The target was 5-hydroxyisourate hydrolase from Halalkalibacterium halodurans.

Target sequence: MSGKVTTHVLDTSCGKPAAGVVVELWRIVEGGESELLTKAVTNQDGRLDKPLLTENKMARGVYELRFQVGDYFLRNGFVNQAYPFLHVIPVRFGLEDVNEHYHVPLLVAPGGYSTYRGS

Starting minibinder sequence: MTLKEYVLRLLAGLGIPNPEVEEEVSEFPDYTLYSYSVKHRGKRYRVVVEKDEDGNAHIAFVNLSDPKYSYLSLTVRESEVNQ

This is the structural model for those sequences.
């Protein structure tokens, strides 16, 4: 079993990896409820030291990444508003094949972001 | 064309021709990060390019002089840029 869920975060306003971003992975169940599965913090390369989900924990279903970028921007002095425009970025995705690598990077600045299924 | 040439063409299309540009390159195990610091007529911009292992270039443009941090992104294959 070789499947995993991973990410990395790049701060496009300063052109560097975004270190210290809290990333959560949630499982979305019927009725719209969600369960926190994993919480991690990006390292100096903007990556996580371990996959958010791996091997025998991989299960088909709907998941949601939550990137806590507002706290990151405030902490690093990129914005000084009480409520940054981008606060938590949710990325909901389907996990169909438990043997696939689901890499979901985030490129982010205070005014916008992009995400995609990477490699 | 080279990645820098592509970025210069992108900037021109956004109304930023002939800018002052500085490139910084950082290599990581599974991607390469290019950062272009752009100055044009007193305004500052940044273009970030992440090249991944599959030959995709993920590009983001940010207007650093805009208080809203105007943002644009696109993804291209390296074959489309390096041809």
């Amino acid at each position: 079993m070789s499947g995993k869920v991973t990410t990395h975060v790049l701060d496009t306003s300063c052109g560097k990896p975004a270190a210290g971003v809290v990333v959560e992975l949630w499982r979305i169940v019927e009725g719209g409820e969600s369960e926190l599965l994993t919480k991690a913090v990006t390292n100096q390369d903007g990556r996580l030291d371990k996959p958010l989900l791996t091997e025998n924990k991989m299960a088909r279903g709907v998941y949601e990444l939550r990137f806590q970028v507002g706290d990151y921007f405030l902490r690093n002095g990129f914005v000084n508003q009480a409520y940054p425009f981008l606060h938590v970025i949710p990325v909901r995705f389907g996990l169909e094949d438990v043997n696939e690598h689901y890499h979901v990077p985030l490129l982010v600045a205070p005014g916008g972001y992009s995400t995609y299924r990477g490699s | 064309m080279t990645l820098k040439e592509y970025v210069l063409r992108l900037l021109a299309g956004l109304g930023i021709p002939n800018p002052e540009v500085e490139e910084e390159v950082s290599e990581f195990p599974d991607y390469t990060l290019y950062s272009y610091s752009v100055k044009h007529r007193g305004k500052r911009y940044r273009v970030v390019v992440e090249k991944d292992e599959d030959g995709n270039a993920h590009i983001a443009f940010v207007n650093l002089s805009d208080p809203k941090y105007s943002y644009l992104s696109l993804t291209v294959r390296e074959s489309e840029v390096n041809q």

Every structure and every effect on binding described here was computed rather than measured.

## Variant 1: V48H

Swapping in V48H was predicted to leave the binder far weaker than the starting design. The valine, on the binder's third strand, had rested against target T12. Histidine reached target L10 and G15 as well, but binder L33 lost touch with target K16, and binder S35 with target G15. I suspect the ring was too bulky and pushed the neighbouring strand away. Valine stayed.

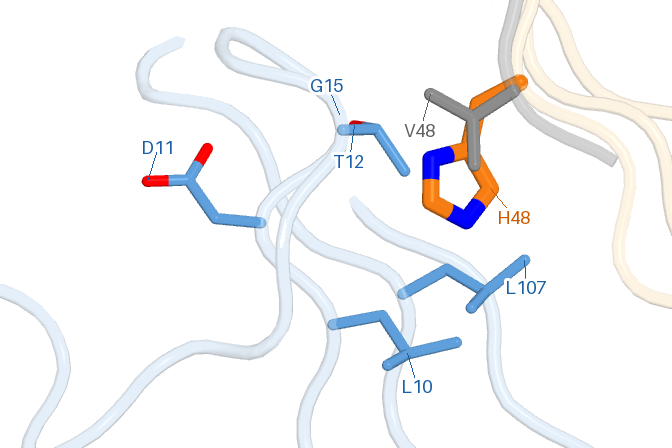
V48H beside target L10, D11, T12, G15 and L107, with the old side chain gray, the new one orange and target residues blue. In every panel, a dashed line is a polar contact in that particular model; a bond that most other predictions lack is treated as absent in the text.

## Variant 2: K68Q

Bearing K68Q, the binder was predicted to bind with about the same strength. This loop lysine had only grazed target G111, and glutamine found no lasting partner, so there was probably little at stake here. Elsewhere, binder Y69 shifted from target P110 to G111, and binder E50 lost its hydrogen bond to target H8. The edit was not kept.

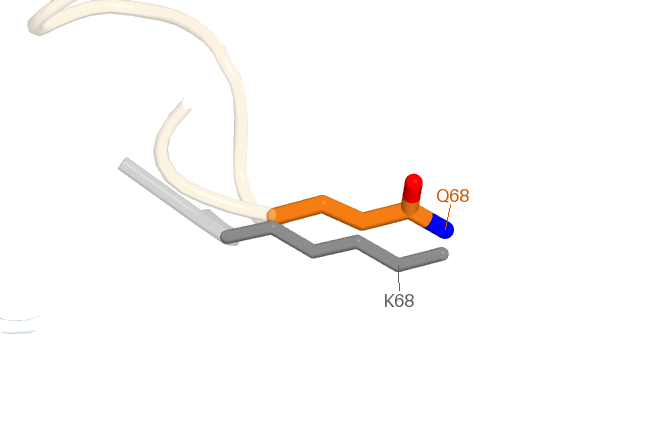
K68Q on the binder, with no target residue near enough to draw.

## Variant 3: S35T

When S35T was made, predicted binding was essentially untouched. The serine, on the second strand, had lain against target G15, and threonine added a hydrogen bond to that residue's backbone. Among other shifts, though, binder Y31 lost its bond to the backbone of target D45. Gains and losses may have cancelled, and serine stayed.

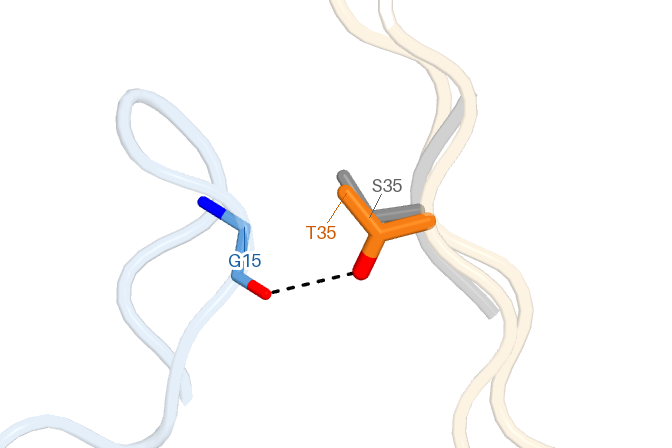
S35T beside target G15.

## Variant 4: L33Q

L33Q probably left the binder holding on less tightly, according to the prediction. This second-strand leucine had touched target L10 and K16, whereas glutamine kept only L10. Some contacts formed elsewhere, but binder F28 came away from target P17 and D45, and binder D30 lost its salt bridge to target R47. A polar amide seemed a poor substitute for leucine's hydrophobic packing, and the edit was dropped.

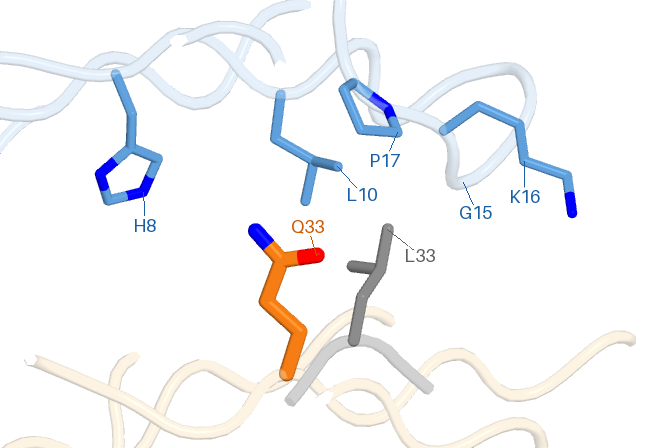
L33Q among target H8, L10, G15, K16 and P17.

## Variant 5: E50S

With E50S in place, the modelled binder underperformed the best design so far. From the third strand, glutamate had hydrogen-bonded to target H8 and Y116 and leaned on L10. Serine scarcely brushed any of them. It can form hydrogen bonds too, but here it was presumably too short. Glutamate stayed.

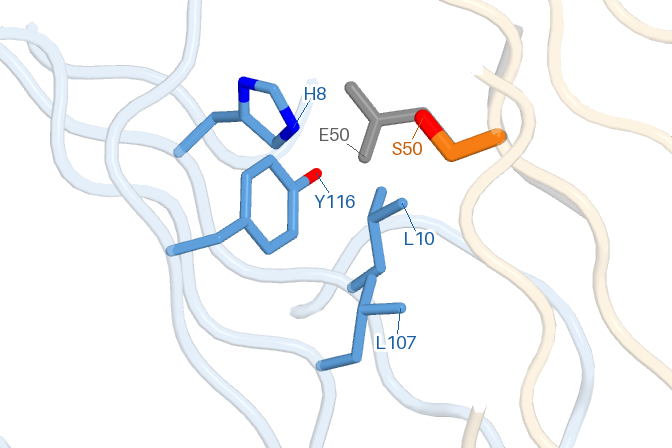
E50S facing target H8, L10, L107 and Y116.

## Variant 6: L64T

As I read the prediction, L64T was a loss for binding. Leucine and threonine both touched target S13 from this loop. Binder Y69 gained contact with that same serine, while binder E50 lost its hydrogen bond to target H8. The local contacts offered no clear explanation, and the edit was set aside.

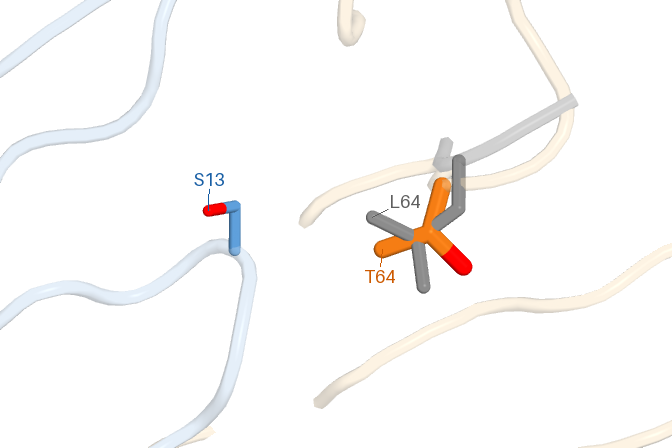
L64T next to target S13.

## Variant 7: D30W

Swapping in D30W gave a weaker predicted binder. The loop aspartate had formed a salt bridge with target R47. Tryptophan lay against that arginine instead, and binder S35 lost contact with target G15, while binder Y71 lost a bond to the backbone of target S114. The large ring apparently could not make up for the missing negative charge, so aspartate stayed.

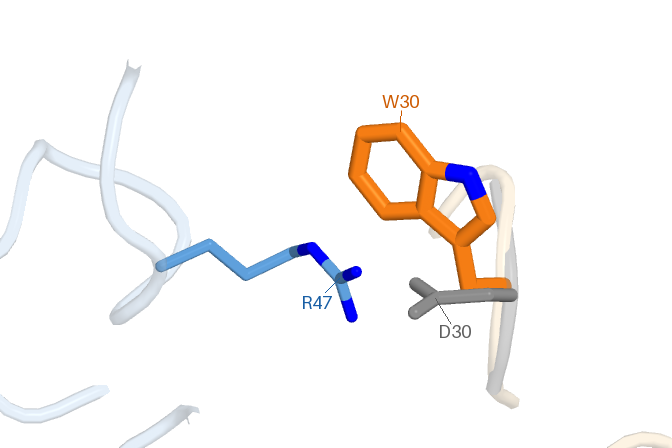
D30W beside target R47.

## Variant 8: V48N

Bearing V48N, the binder showed roughly unchanged strength in the prediction. Asparagine kept valine's contact with target T12, hydrogen-bonded to its backbone and reached target L10. Binder D30 and E50 gained contacts, while binder Y31 and L33 gave some up. Set beside histidine, this suggested that the position tolerated polarity better than bulk. The edit was not carried forward.

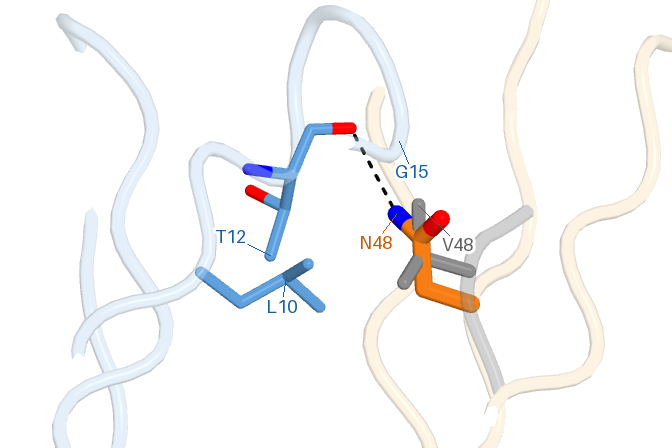
V48N with target L10, T12 and G15.

## Variant 9: D54Y

When D54Y was made, computed binding suffered. This loop aspartate had both touched and hydrogen-bonded to S119, the target's last residue. Tyrosine kept the touch without the bond, and binder Y31 lost its own bond to the backbone of target D45. Those polar links may have been worth more than the packing gained elsewhere. Aspartate stayed.

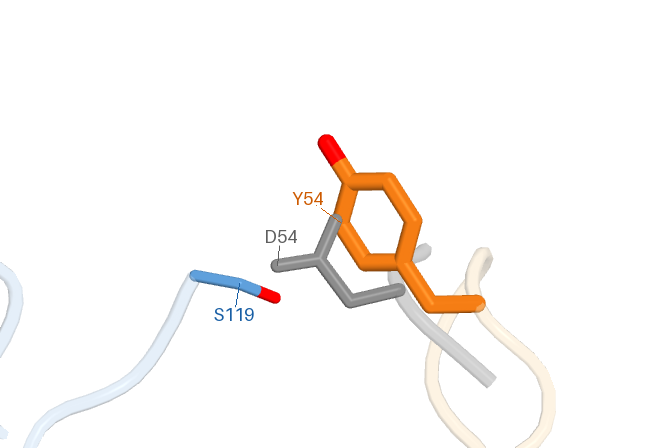
D54Y near target S119.

## Variant 10: Y31K

Y31K was predicted to leave the binder gripping less tightly. The second-strand tyrosine had nestled against target H8 and L10 and hydrogen-bonded to the backbone of D45. Lysine gave all that up and put a positive charge near target R47. Lost packing and repulsion both probably contributed, and the starting design remained the best design so far.

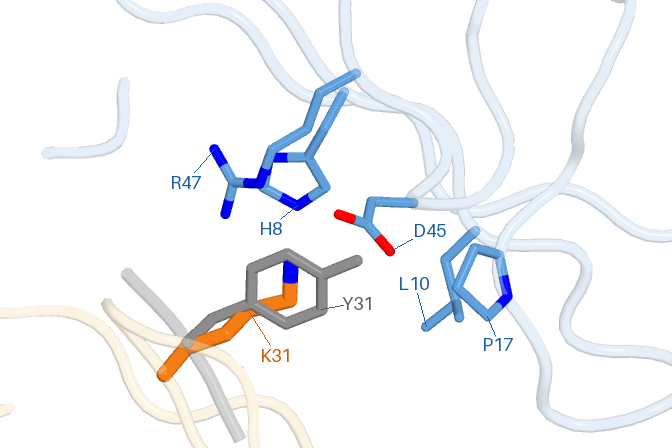
Y31K among target H8, L10, P17, D45 and R47.

## Variant 11: Y69V

With Y69V in place, predicted binding fell short of the best design so far. The loop tyrosine had rested on target P110, as aromatic rings often do on proline, while valine made no persistent contact. Binder Y71 also lost its hydrogen bonds to target S114. Valine likely lacked the reach to hold this edge down, and the edit was dropped.

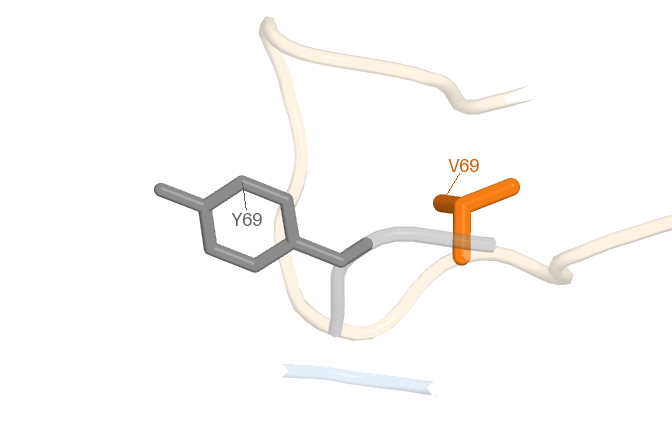
Y69V, with the old binder laid onto the new pose and no target residue near enough to draw.

## Variant 12: Y71M

The way I read the prediction, Y71M was a gain for binding. On the fifth strand, tyrosine had hydrogen-bonded to target L107 and S114 and touched A109, G112 and Y113. Methionine gave up those bonds and settled against target T12, L107, G112, Y113 and S114. Meanwhile, binder Y69 formed a backbone-to-backbone hydrogen bond with target G111.

My inference is that the flexible, nonpolar chain fitted this surface better than a rigid ring and let the neighbouring backbones meet. Y71M was carried forward into the best design so far.

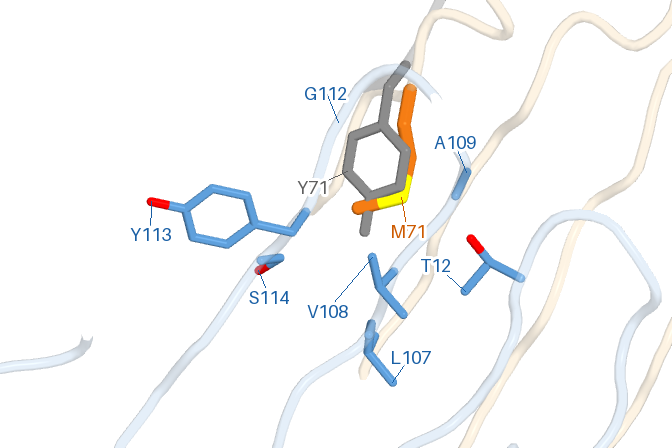
Y71M against target T12, L107, V108, A109, G112, Y113 and S114.

## Variant 13: V48A

Swapping V48A into the design carrying M71 left a slightly stronger predicted binder. Alanine touched target T12 just as valine had, and the only contact change was that binder D54 stopped packing against target S119. That did not explain the small gain, although a cramped site would fit the histidine and asparagine results too. V48A was kept alongside Y71M.

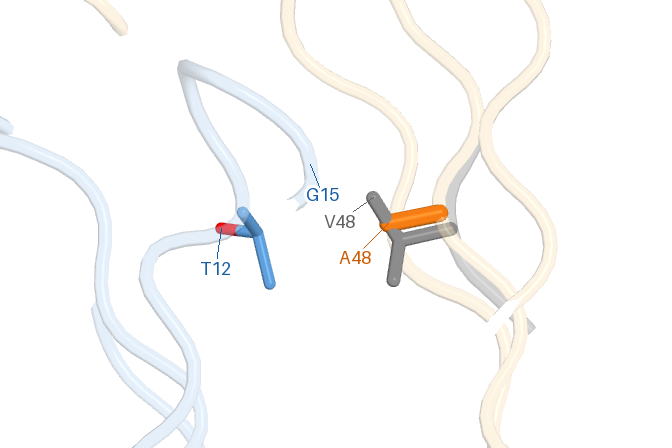
V48A beside target T12 and G15.

## Variant 14: E50D

Bearing E50D, the binder was predicted to bind more strongly than the best design so far. Aspartate preserved glutamate's hydrogen bonds to target H8 and Y116 and its contact with L10, and it also touched target L107. Recall that serine had shortened this side chain while removing the carboxylate. Aspartate kept that group on a shorter, less flexible arm, which may have made for a snugger fit. E50D joined Y71M and V48A.

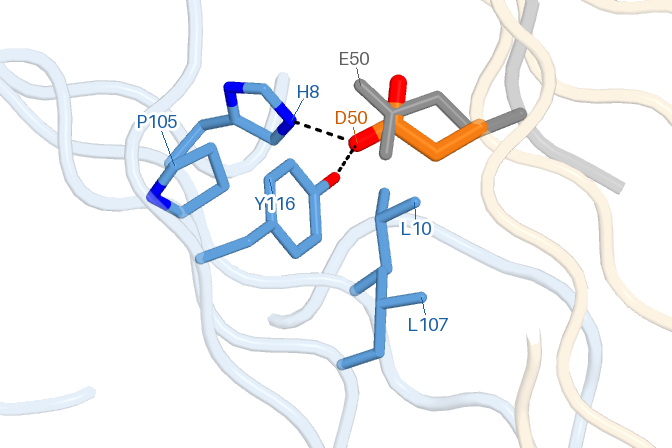
E50D facing target H8, L10, P105, L107 and Y116.

## Variant 15: S26W

When S26W was added, predicted binding stayed about level with the best design so far. The first-strand serine had made no stable contact, whereas tryptophan reached target K16 and P17. Binder S35 and R46 gained interactions with target G15, but binder V62 lost touch with target A109. The extra contact brought no evident benefit, and the edit was not kept.

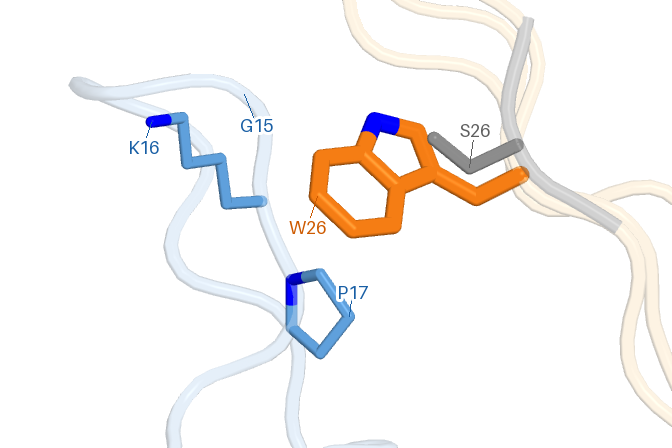
S26W near target G15, K16 and P17.

## What this target wanted

The best design overall carried V48A, E50D and Y71M. It was predicted to bind far better than the starting design, and its interface was modelled with confidence.

Final sequence: MTLKEYVLRLLAGLGIPNPEVEEEVSEFPDYTLYSYSVKHRGKRYRVAVDKDEDGNAHIAFVNLSDPKYSMLSLTVRESEVNQ

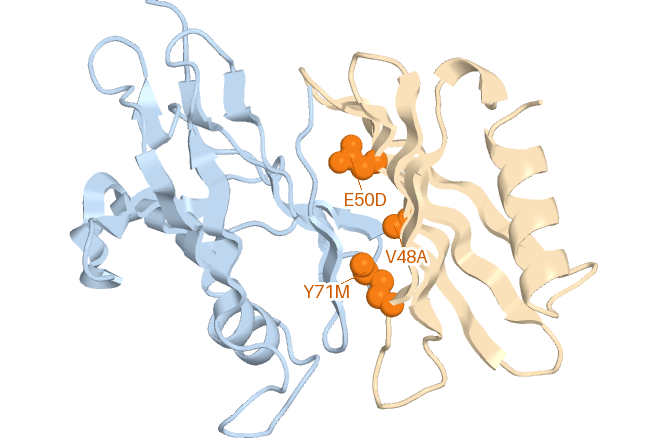
The whole final complex, with the target pale blue, the binder pale orange and the side chains changed by V48A, E50D and Y71M as orange spheres.

So what did the predictions favor? At binder position 71, they preferred flexible, nonpolar methionine along target L107 to A109 and G112 to S114. At 50, they preferred a short carboxylate that still reached target H8 and Y116. At 48, facing target T12, small alanine had a slight edge, and bulky histidine was the residue to avoid.

Around those positions, they favored keeping the binder's aromatic Y31 against target H8 and L10, hydrophobic L33 against target L10 and K16, L64 by target S13, and aromatic Y69 on target P110. The binder's aspartates at 30 and 54 fared better than large aromatics, with D30 pairing with target R47, although D54 had no steady contact in the final model.

They argued against placing a positive charge near target R47, making those binder leucines polar, or trimming a side chain until it lost its partners. An added hydrogen bond or a wider contact was not enough by itself: the predictions favored side chains whose size and chemistry fitted while leaving their neighbours' contacts largely intact.